Refining a helical minibinder against a DUF1659 protein

The target is a DUF1659 domain-containing protein from unclassified Candidatus Arthromitus: MGVSNLFNTQVITSTTLATSLVITFYTDNLDGTVRKFTRTIADIKSGLTNDILSAAARAVAELVDHTRYDVKLVTTNLIEDGVTD

The starting design is a minibinder of 92 residues: QKSFAEKFKSFVEILEKFSKKSKSKKGKKMIKVFISIFKELLSKDPDPKVAPFTKDEVTEALEKNDDLSEDSIEKMIDIFIEELKEFLQKID

In silico complex, binder last:
């Protein structure tokens, strides 16, 4: 018991609760103004590859009027601070 | 029950027929966009076991929207996003 406590480190864990693909579309108007809006694919499986995520975002982008877009992978994570043993 | 690749081929054949029959420039464009998107998804997912939507559901929607309004296009985008969500939940 005493020896294990001497070398014990705090265990910090992270659990992904939700994953969303957030796609922001921009329209650059001729007068220099920018219009933007967002389409979200919520509650997707965690750990998807960037190739799959990029293909999914591009699929939506082909249907939506835009001059450019960006893609964000948004996760909600539970971070827990605890010592096990 | 058909694999996703078999359902995709049938879906593409139906969309191509409707693209030829459509009187609407927007309708033809939307159909070609759907075809392009599904071809890309299939090529990037080596083992897709998801059947995101039925060809009958899409066929019925496309037949009712021969001249696509902006509201109808938004509804088709919403349907596609919902199917894509199910695909991304069930992949692997």
């Amino acid at each position: 018991m005493g020896v294990s406590n001497l070398f014990n480190t705090q265990v910090i864990t992270s659990t992904t609760l939700a994953t969303s693909l957030v796609i922001t579309f921009y329209t650059d108007n001729l007068d220099g103004t920018v219009r933007k809006f967002t389409r979200t694919i919520a509650d997707i499986k965690s750990g998807l590859t960037n190739d799959i995520l990029s293909a999914a975002a591009r699929a939506v982008a082909e249907l939506v009027d835009h001059t450019r877009y960006d893609v964000k992978l948004v996760t909600t994570n539970l971070i827990e601070d605890g010592v096990t043993d | 029950q058909k694999s996703f690749a078999e359902k995709f081929k049938s879906f593409v054949e139906i969309l191509e027929k409707f693209s030829k029959k459509s009187k609407s420039k927007k309708g033809k464009k939307m159909i070609k966009v759907f075809i392009s998107i599904f071809k890309e998804l299939l090529s990037k997912d080596p083992d897709p076991k998801v059947a995101p939507f039925t060809k009958d559901e899409v066929t019925e929607a496309l037949e009712k929207n021969d001249d696509l309004s902006e509201d109808s296009i938004e509804k088709m985008i919403d349907i596609f996003i919902e199917e894509l969500k199910e695909f991304l939940q069930k992949i692997d």

The site comprises a target helix bearing Ile52, Ala56, Ala59, Val60 and Leu63, a strand bearing Arg39 and Ile41, and a loop bearing Asp43, Ile44, Lys45 and Leu48. The binder's fourth helix lays Ile77, Phe80, Ile81, Leu84 and Leu88 along this largely nonpolar surface, while its Glu74 and Asp78 form salt bridges with target Arg39.

All structures and outcomes described here are computed, and none is a laboratory measurement. Each step edits the best design so far, called the reference, and is judged against it.

The first step, L84A, is predicted to be damaging. Binder Leu84 sits on the fourth helix and touches both Ile41 on the target strand and Ala56 on the target helix. With alanine, the binder has no reliable placement, probably because a methyl group is too short to span that space.

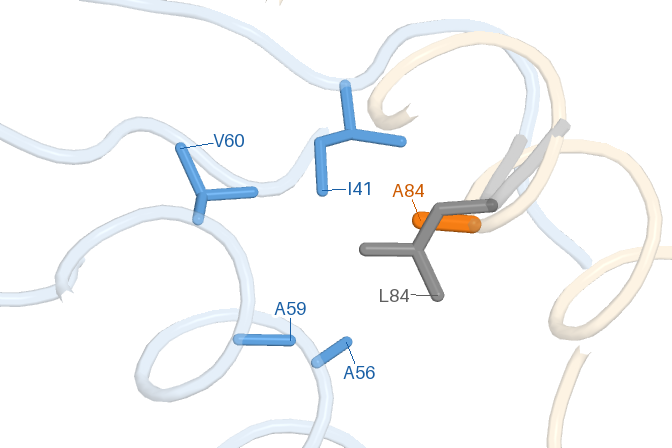
The L84A edit, with the old side chain in gray, the new one in orange, and target Ile41, Ala56, Ala59 and Val60 in blue. Only one of the repeated predictions is pictured each time, with dashes for its possible hydrogen bonds; the discussion ignores those that don't recur across predictions.

With F80R, computed binding goes down. Binder Phe80 lies against target Ala59, Val60 and Leu63, whereas the arginine variant cannot be positioned with confidence. These nonpolar neighbours offer nothing to compensate a buried charge, which is the likely difficulty.

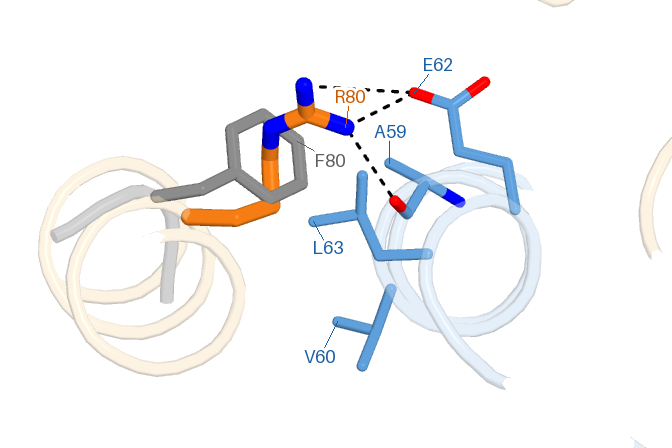
F80R beside target Ala59, Val60, Glu62 and Leu63.

The edit L84F is predicted to diminish binding. Phenylalanine keeps the hydrophobic character that suits target Ile41 and Ala56, yet no convincing complex emerges. Taken with the alanine result, this suggests that binder position 84 depends on size and shape, with leucine fitting between a side chain too small and one too bulky.

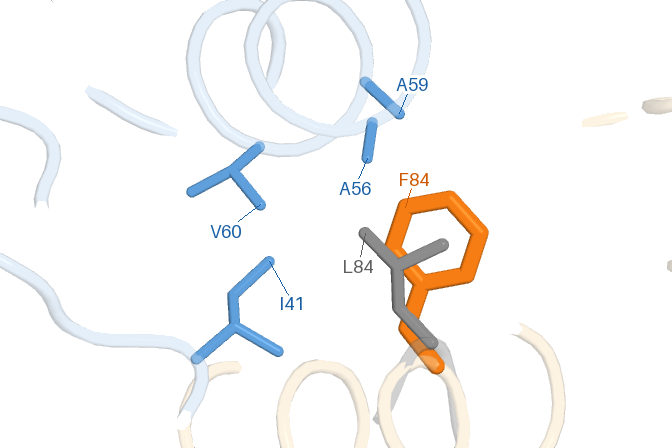
L84F among target Ile41, Ala56, Ala59 and Val60.

One helical turn along, L88R is predicted to be deleterious. Binder Leu88 nestles among target Ile41, Ile44, Leu48 and Ala56, and its backbone hydrogen bonds to that of target Lys45. Arginine leaves the binding mode uncertain, plausibly because its long, charged side chain is ill suited to this hydrophobic pocket.

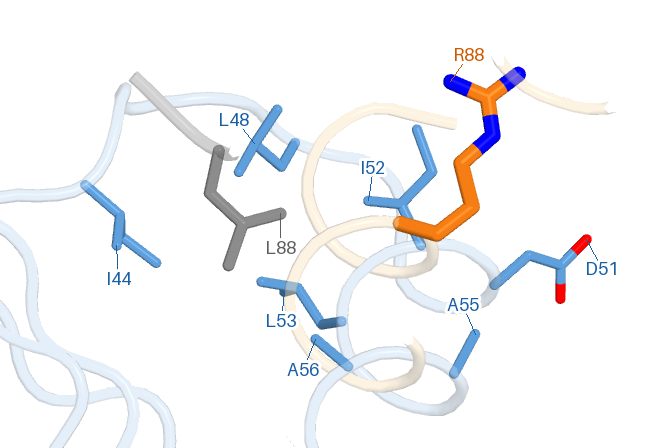
L88R laid onto the earlier design's pose, near target Ile44, Leu48, Ile52 and Ala56.

With L88F, the modelled interaction gets weaker. The leucine's pocket contacts again give way to an unresolved arrangement. Since phenylalanine is uncharged, hydrophobicity alone seems insufficient here, and a broad, rigid ring may not fit where leucine does.

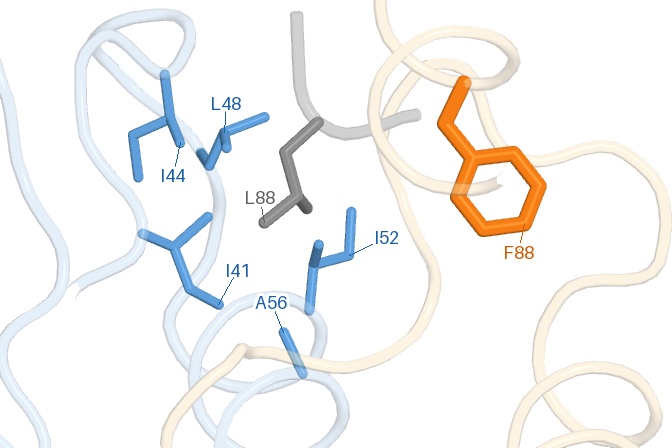
L88F among target Ile41, Ile44, Leu48, Ile52 and Ala56.

The next step, F18I+E74N, is predicted to be advantageous. On the binder's first helix, Phe18 has no steady partner, but Ile18 reaches target Ala55. On the fourth, Asn74 replaces the salt bridge to target Arg39 with a hydrogen bond, and binder Phe80 loses touch with target Ala59. The added nonpolar contact may help, although this step cannot apportion the credit. Both edits enter the reference.

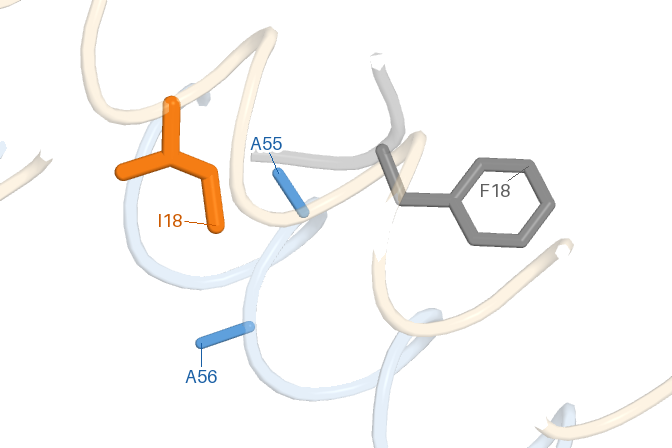
F18I near target Ala55 and Ala56, with the old binder laid onto the new pose.

On this background, I77Q is predicted to diminish binding. Binder Ile77 rests against target Arg39, Leu63 and Val64. Glutamine still touches Leu63 and adds a hydrogen bond to its backbone, but gives up Arg39 and Val64. The new bond apparently does not repay the lost packing and the cost of taking an amide out of water.

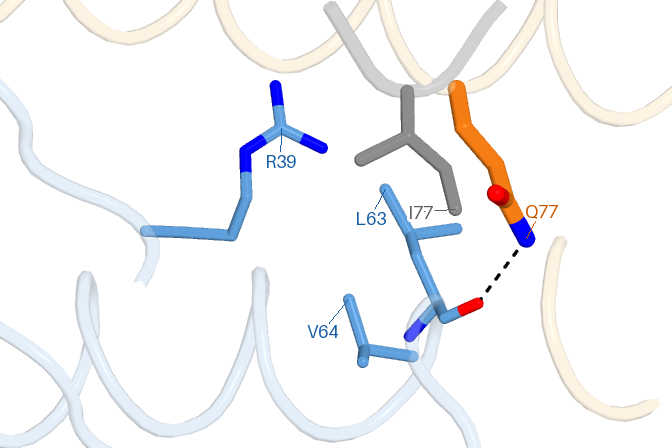
I77Q beside target Arg39, Leu63 and Val64.

With F80M, computed binding goes up sharply. Both the old and the new side chain touch target Leu63, and elsewhere binder Ile77 loses target Val64 while binder Ile81 loses target Ile41. The contacts therefore do not explain the gain. One possibility is that flexible methionine settles against the target helix more easily than a ring does. Met80 is carried forward.

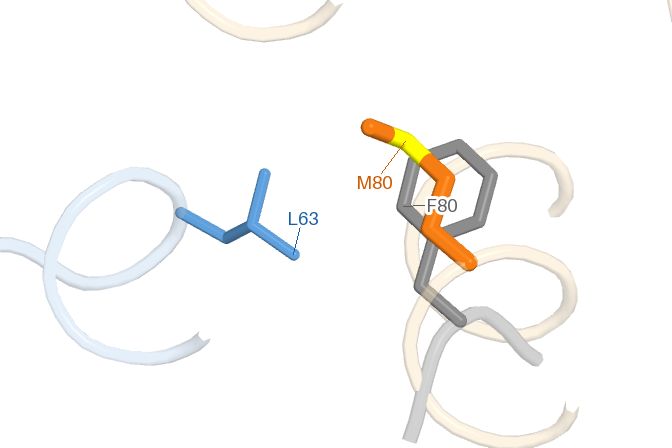
F80M next to target Leu63.

The edit I18F is predicted to be strongly deleterious. In the current reference, binder Ile18 meets target Ile52, Ala55 and Ala56, and phenylalanine retains Ile52 and Ala55 but not Ala56. Because Asn74 stays in place, this reversal isolates position 18 and shows that isoleucine matters in this background. Its compact, branched shape may sit closer to the small alanines.

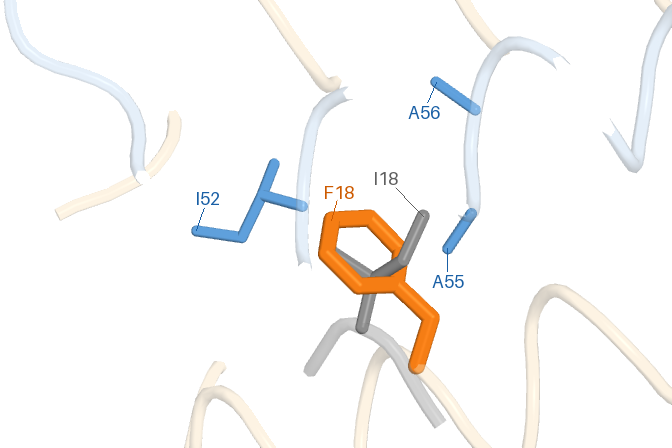
I18F facing target Ile52, Ala55 and Ala56.

With I77E+D92E, the modelled interaction gets much weaker. Binder residue 77 still touches target Leu63, and residue 92, at the binder's tail, only grazes target Lys45 in either form, so the contacts reveal little. A carboxylate beside a leucine is the likelier cause, in keeping with I77Q, but the two edits are not separated.

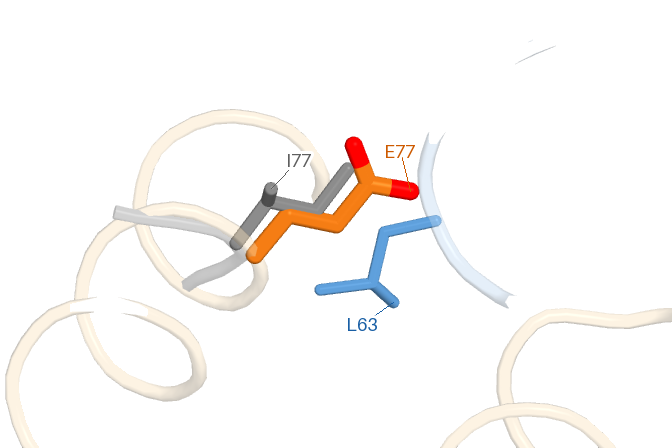
I77E next to target Leu63.

Near the end of the fourth helix, Q89Y is predicted to be damaging. Binder Gln89 lies against target Asp43 and hydrogen bonds to its backbone. Tyrosine leans on target Ile44 instead, and this nonpolar contact seems a poor exchange for a polar link to Asp43.

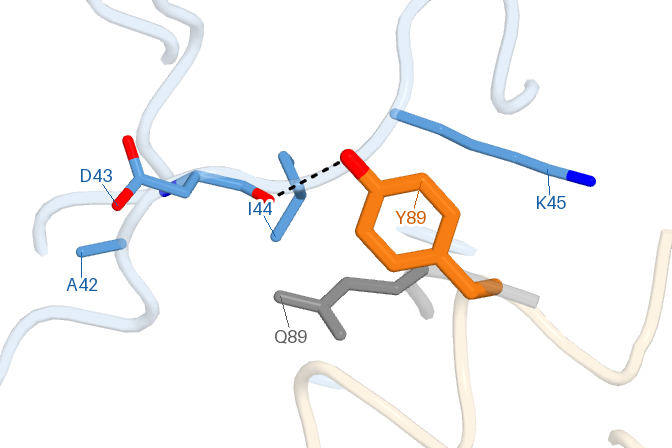
Q89Y alongside target Ala42, Asp43, Ile44 and Lys45.

The pair M80Y+Q89H is predicted to diminish binding greatly. In the reference, binder Met80 touches target Leu63 and binder Gln89 bonds to target Asp43, but the variant has no dependable placement. Tyrosine restores a ring where methionine outperforms phenylalanine, and histidine may miss the glutamine's hydrogen bond. Either or both could be responsible.

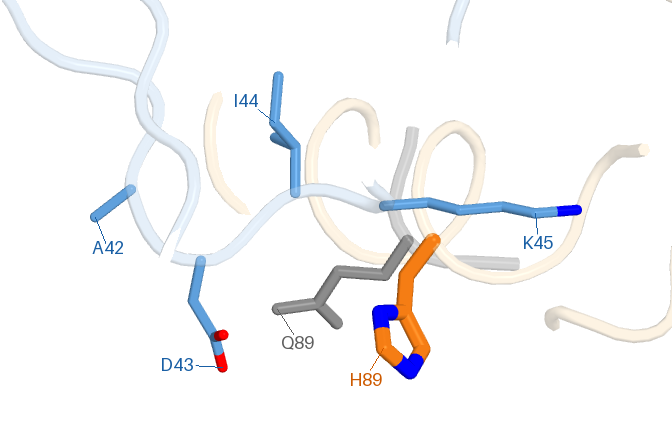
Q89H alongside target Ala42, Asp43, Ile44 and Lys45.

With F11W, computed binding goes down steeply. Binder Phe11 extends from the first helix onto target Ala59 and Leu63. Tryptophan leaves the complex poorly defined, which suggests that its larger ring system cannot be accommodated between the helices.

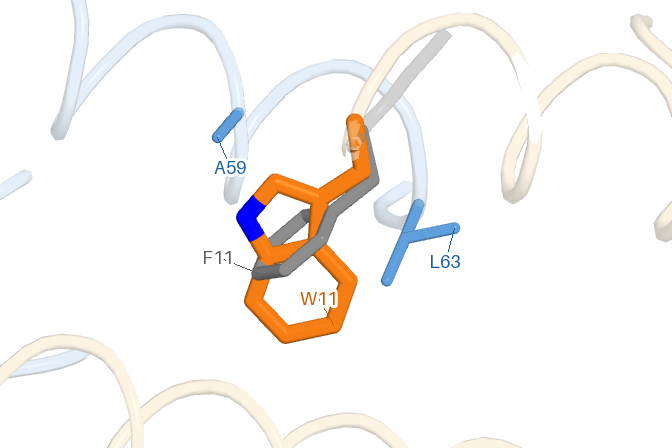
F11W facing target Ala59 and Leu63.

The combination F11Y+I81R is predicted to be highly damaging. Tyrosine adds a hydroxyl to the ring that meets target Ala59 and Leu63, while arginine puts a positive charge where binder Ile81 touches target Arg39. Hydroxyl burial and charge repulsion are both plausible penalties, but there is no trustworthy structure or single edit to distinguish them.

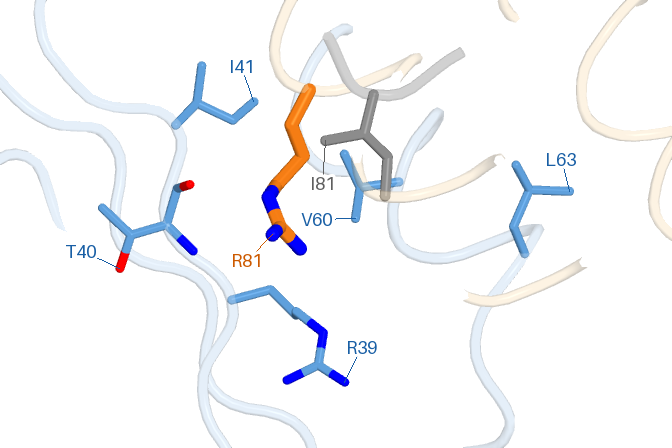
I81R near target Arg39, Thr40, Ile41, Val60 and Leu63.

With I81Q+L88Y, the modelled interaction gets far weaker. The reference sets binder Ile81 against target Arg39 and binder Leu88 against target Ile44, Leu48 and Ala56, whereas the variant finds no clear docking arrangement. Tyrosine may crowd the pocket, as proposed for L88F, although the polar glutamine at 81 could also contribute.

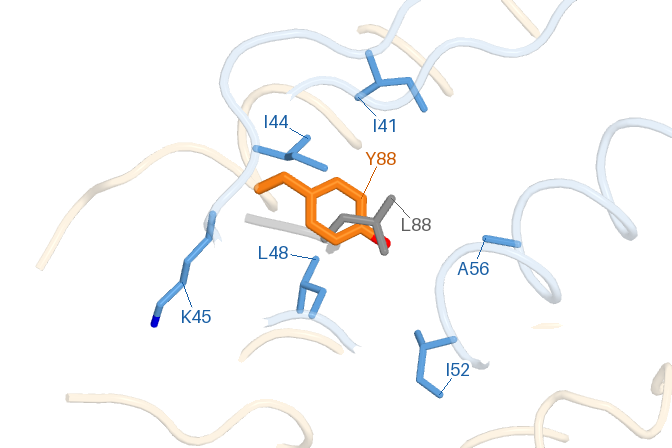
L88Y among target Ile41, Ile44, Lys45, Leu48, Ile52 and Ala56.

The step S10D+I77F is predicted to be severely deleterious. Binder Ser10, on the first helix, adjoins target Glu62, and binder Ile77 adjoins target Leu63. The variant's own contacts are too uncertain to read. Aspartate may be repelled by the glutamate and phenylalanine may be too bulky at 77, but neither effect is tested alone.

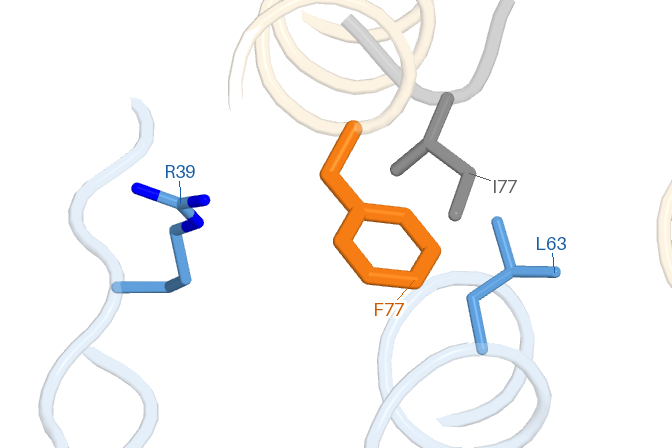
I77F beside target Arg39 and Leu63.

The edit K85G is predicted to boost binding. Binder Lys85, on the fourth helix, leans on target Ile41, while glycine only brushes target Ile41, Ala42, Asp43 and Ile44. Binder Gln89 also loses its packing against Asp43, though it keeps the hydrogen bond. These contacts offer no clear reason for the gain. Glycine usually destabilizes a helix, but removing a long side chain may ease the approach to the target's strand and loop. Gly85 joins the reference.

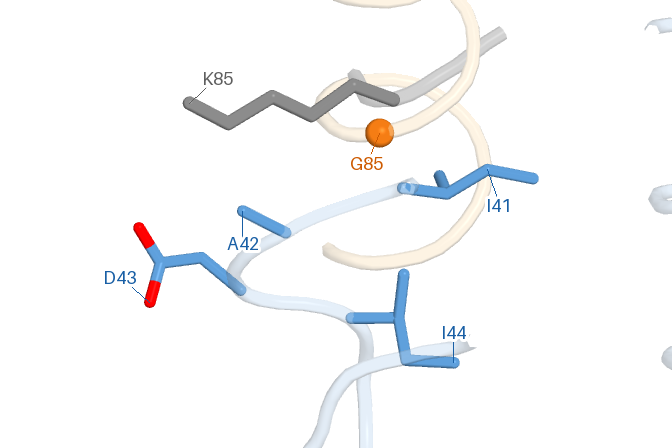
K85G alongside target Ile41, Ala42, Asp43 and Ile44.

The edit Q89K is predicted to be roughly neutral. Binder Gln89 hydrogen bonds to the backbone of target Asp43, whereas lysine lies against that residue and forms a salt bridge with its side chain. One polar link appears to substitute for the other, something tyrosine does not achieve. The reference keeps glutamine.

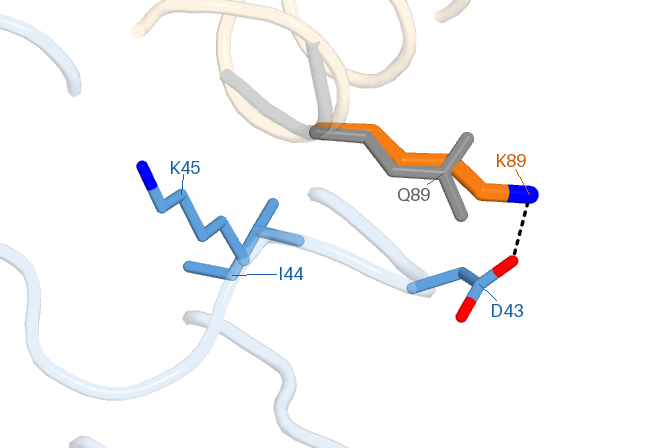
Q89K near target Asp43, Ile44 and Lys45.

The best design overall carries F18I+E74N+F80M+K85G, and its predicted binding is far better than that of the starting design: QKSFAEKFKSFVEILEKISKKSKSKKGKKMIKVFISIFKELLSKDPDPKVAPFTKDEVTEALEKNDDLSEDSINKMIDIMIEELGEFLQKID

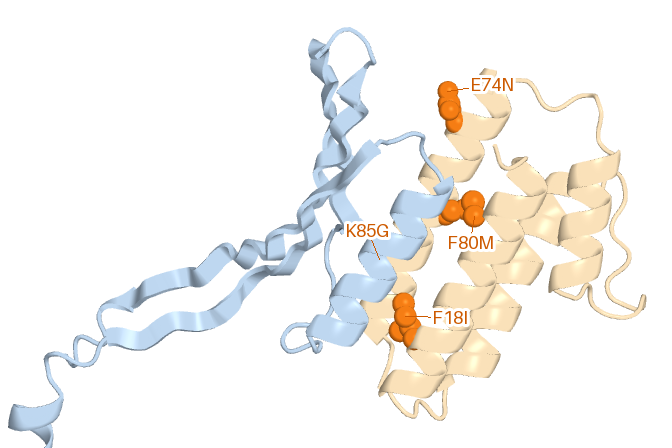
The whole final complex, with the target in pale blue, the binder in pale orange, and side chains that differ from the start as orange spheres.

Against this target, the predictions favor a closely fitted, mostly aliphatic face on the binder's fourth helix. Leu84 spans target Ile41 and Ala56, and Leu88 sits by target Ile44 and Leu48, and leucine surpasses every alternative tried at either position. Binder Ile81 covers target Arg39, Ile41 and Val60. Beside target Leu63, isoleucine is favored at 77 and methionine at 80. The first helix completes the surface, with phenylalanine rather than tryptophan at 11 and isoleucine rather than phenylalanine at 18.

Around this core, the favored design keeps a salt bridge from binder Asp78 to target Arg39, backbone hydrogen bonds from binder Leu88 and Ile91 to target Lys45, and a link from position 89 to target Asp43, for which glutamine or lysine serves. Glycine is preferred to lysine at 85. The predictions argue against arginine at 80 or 88, a polar side chain at 77, shortening Leu84 to alanine, and aromatic rings at 80, 84 or 88. Like charges placed beside target Arg39 or Glu62 also look unfavorable, although that evidence comes only from paired edits.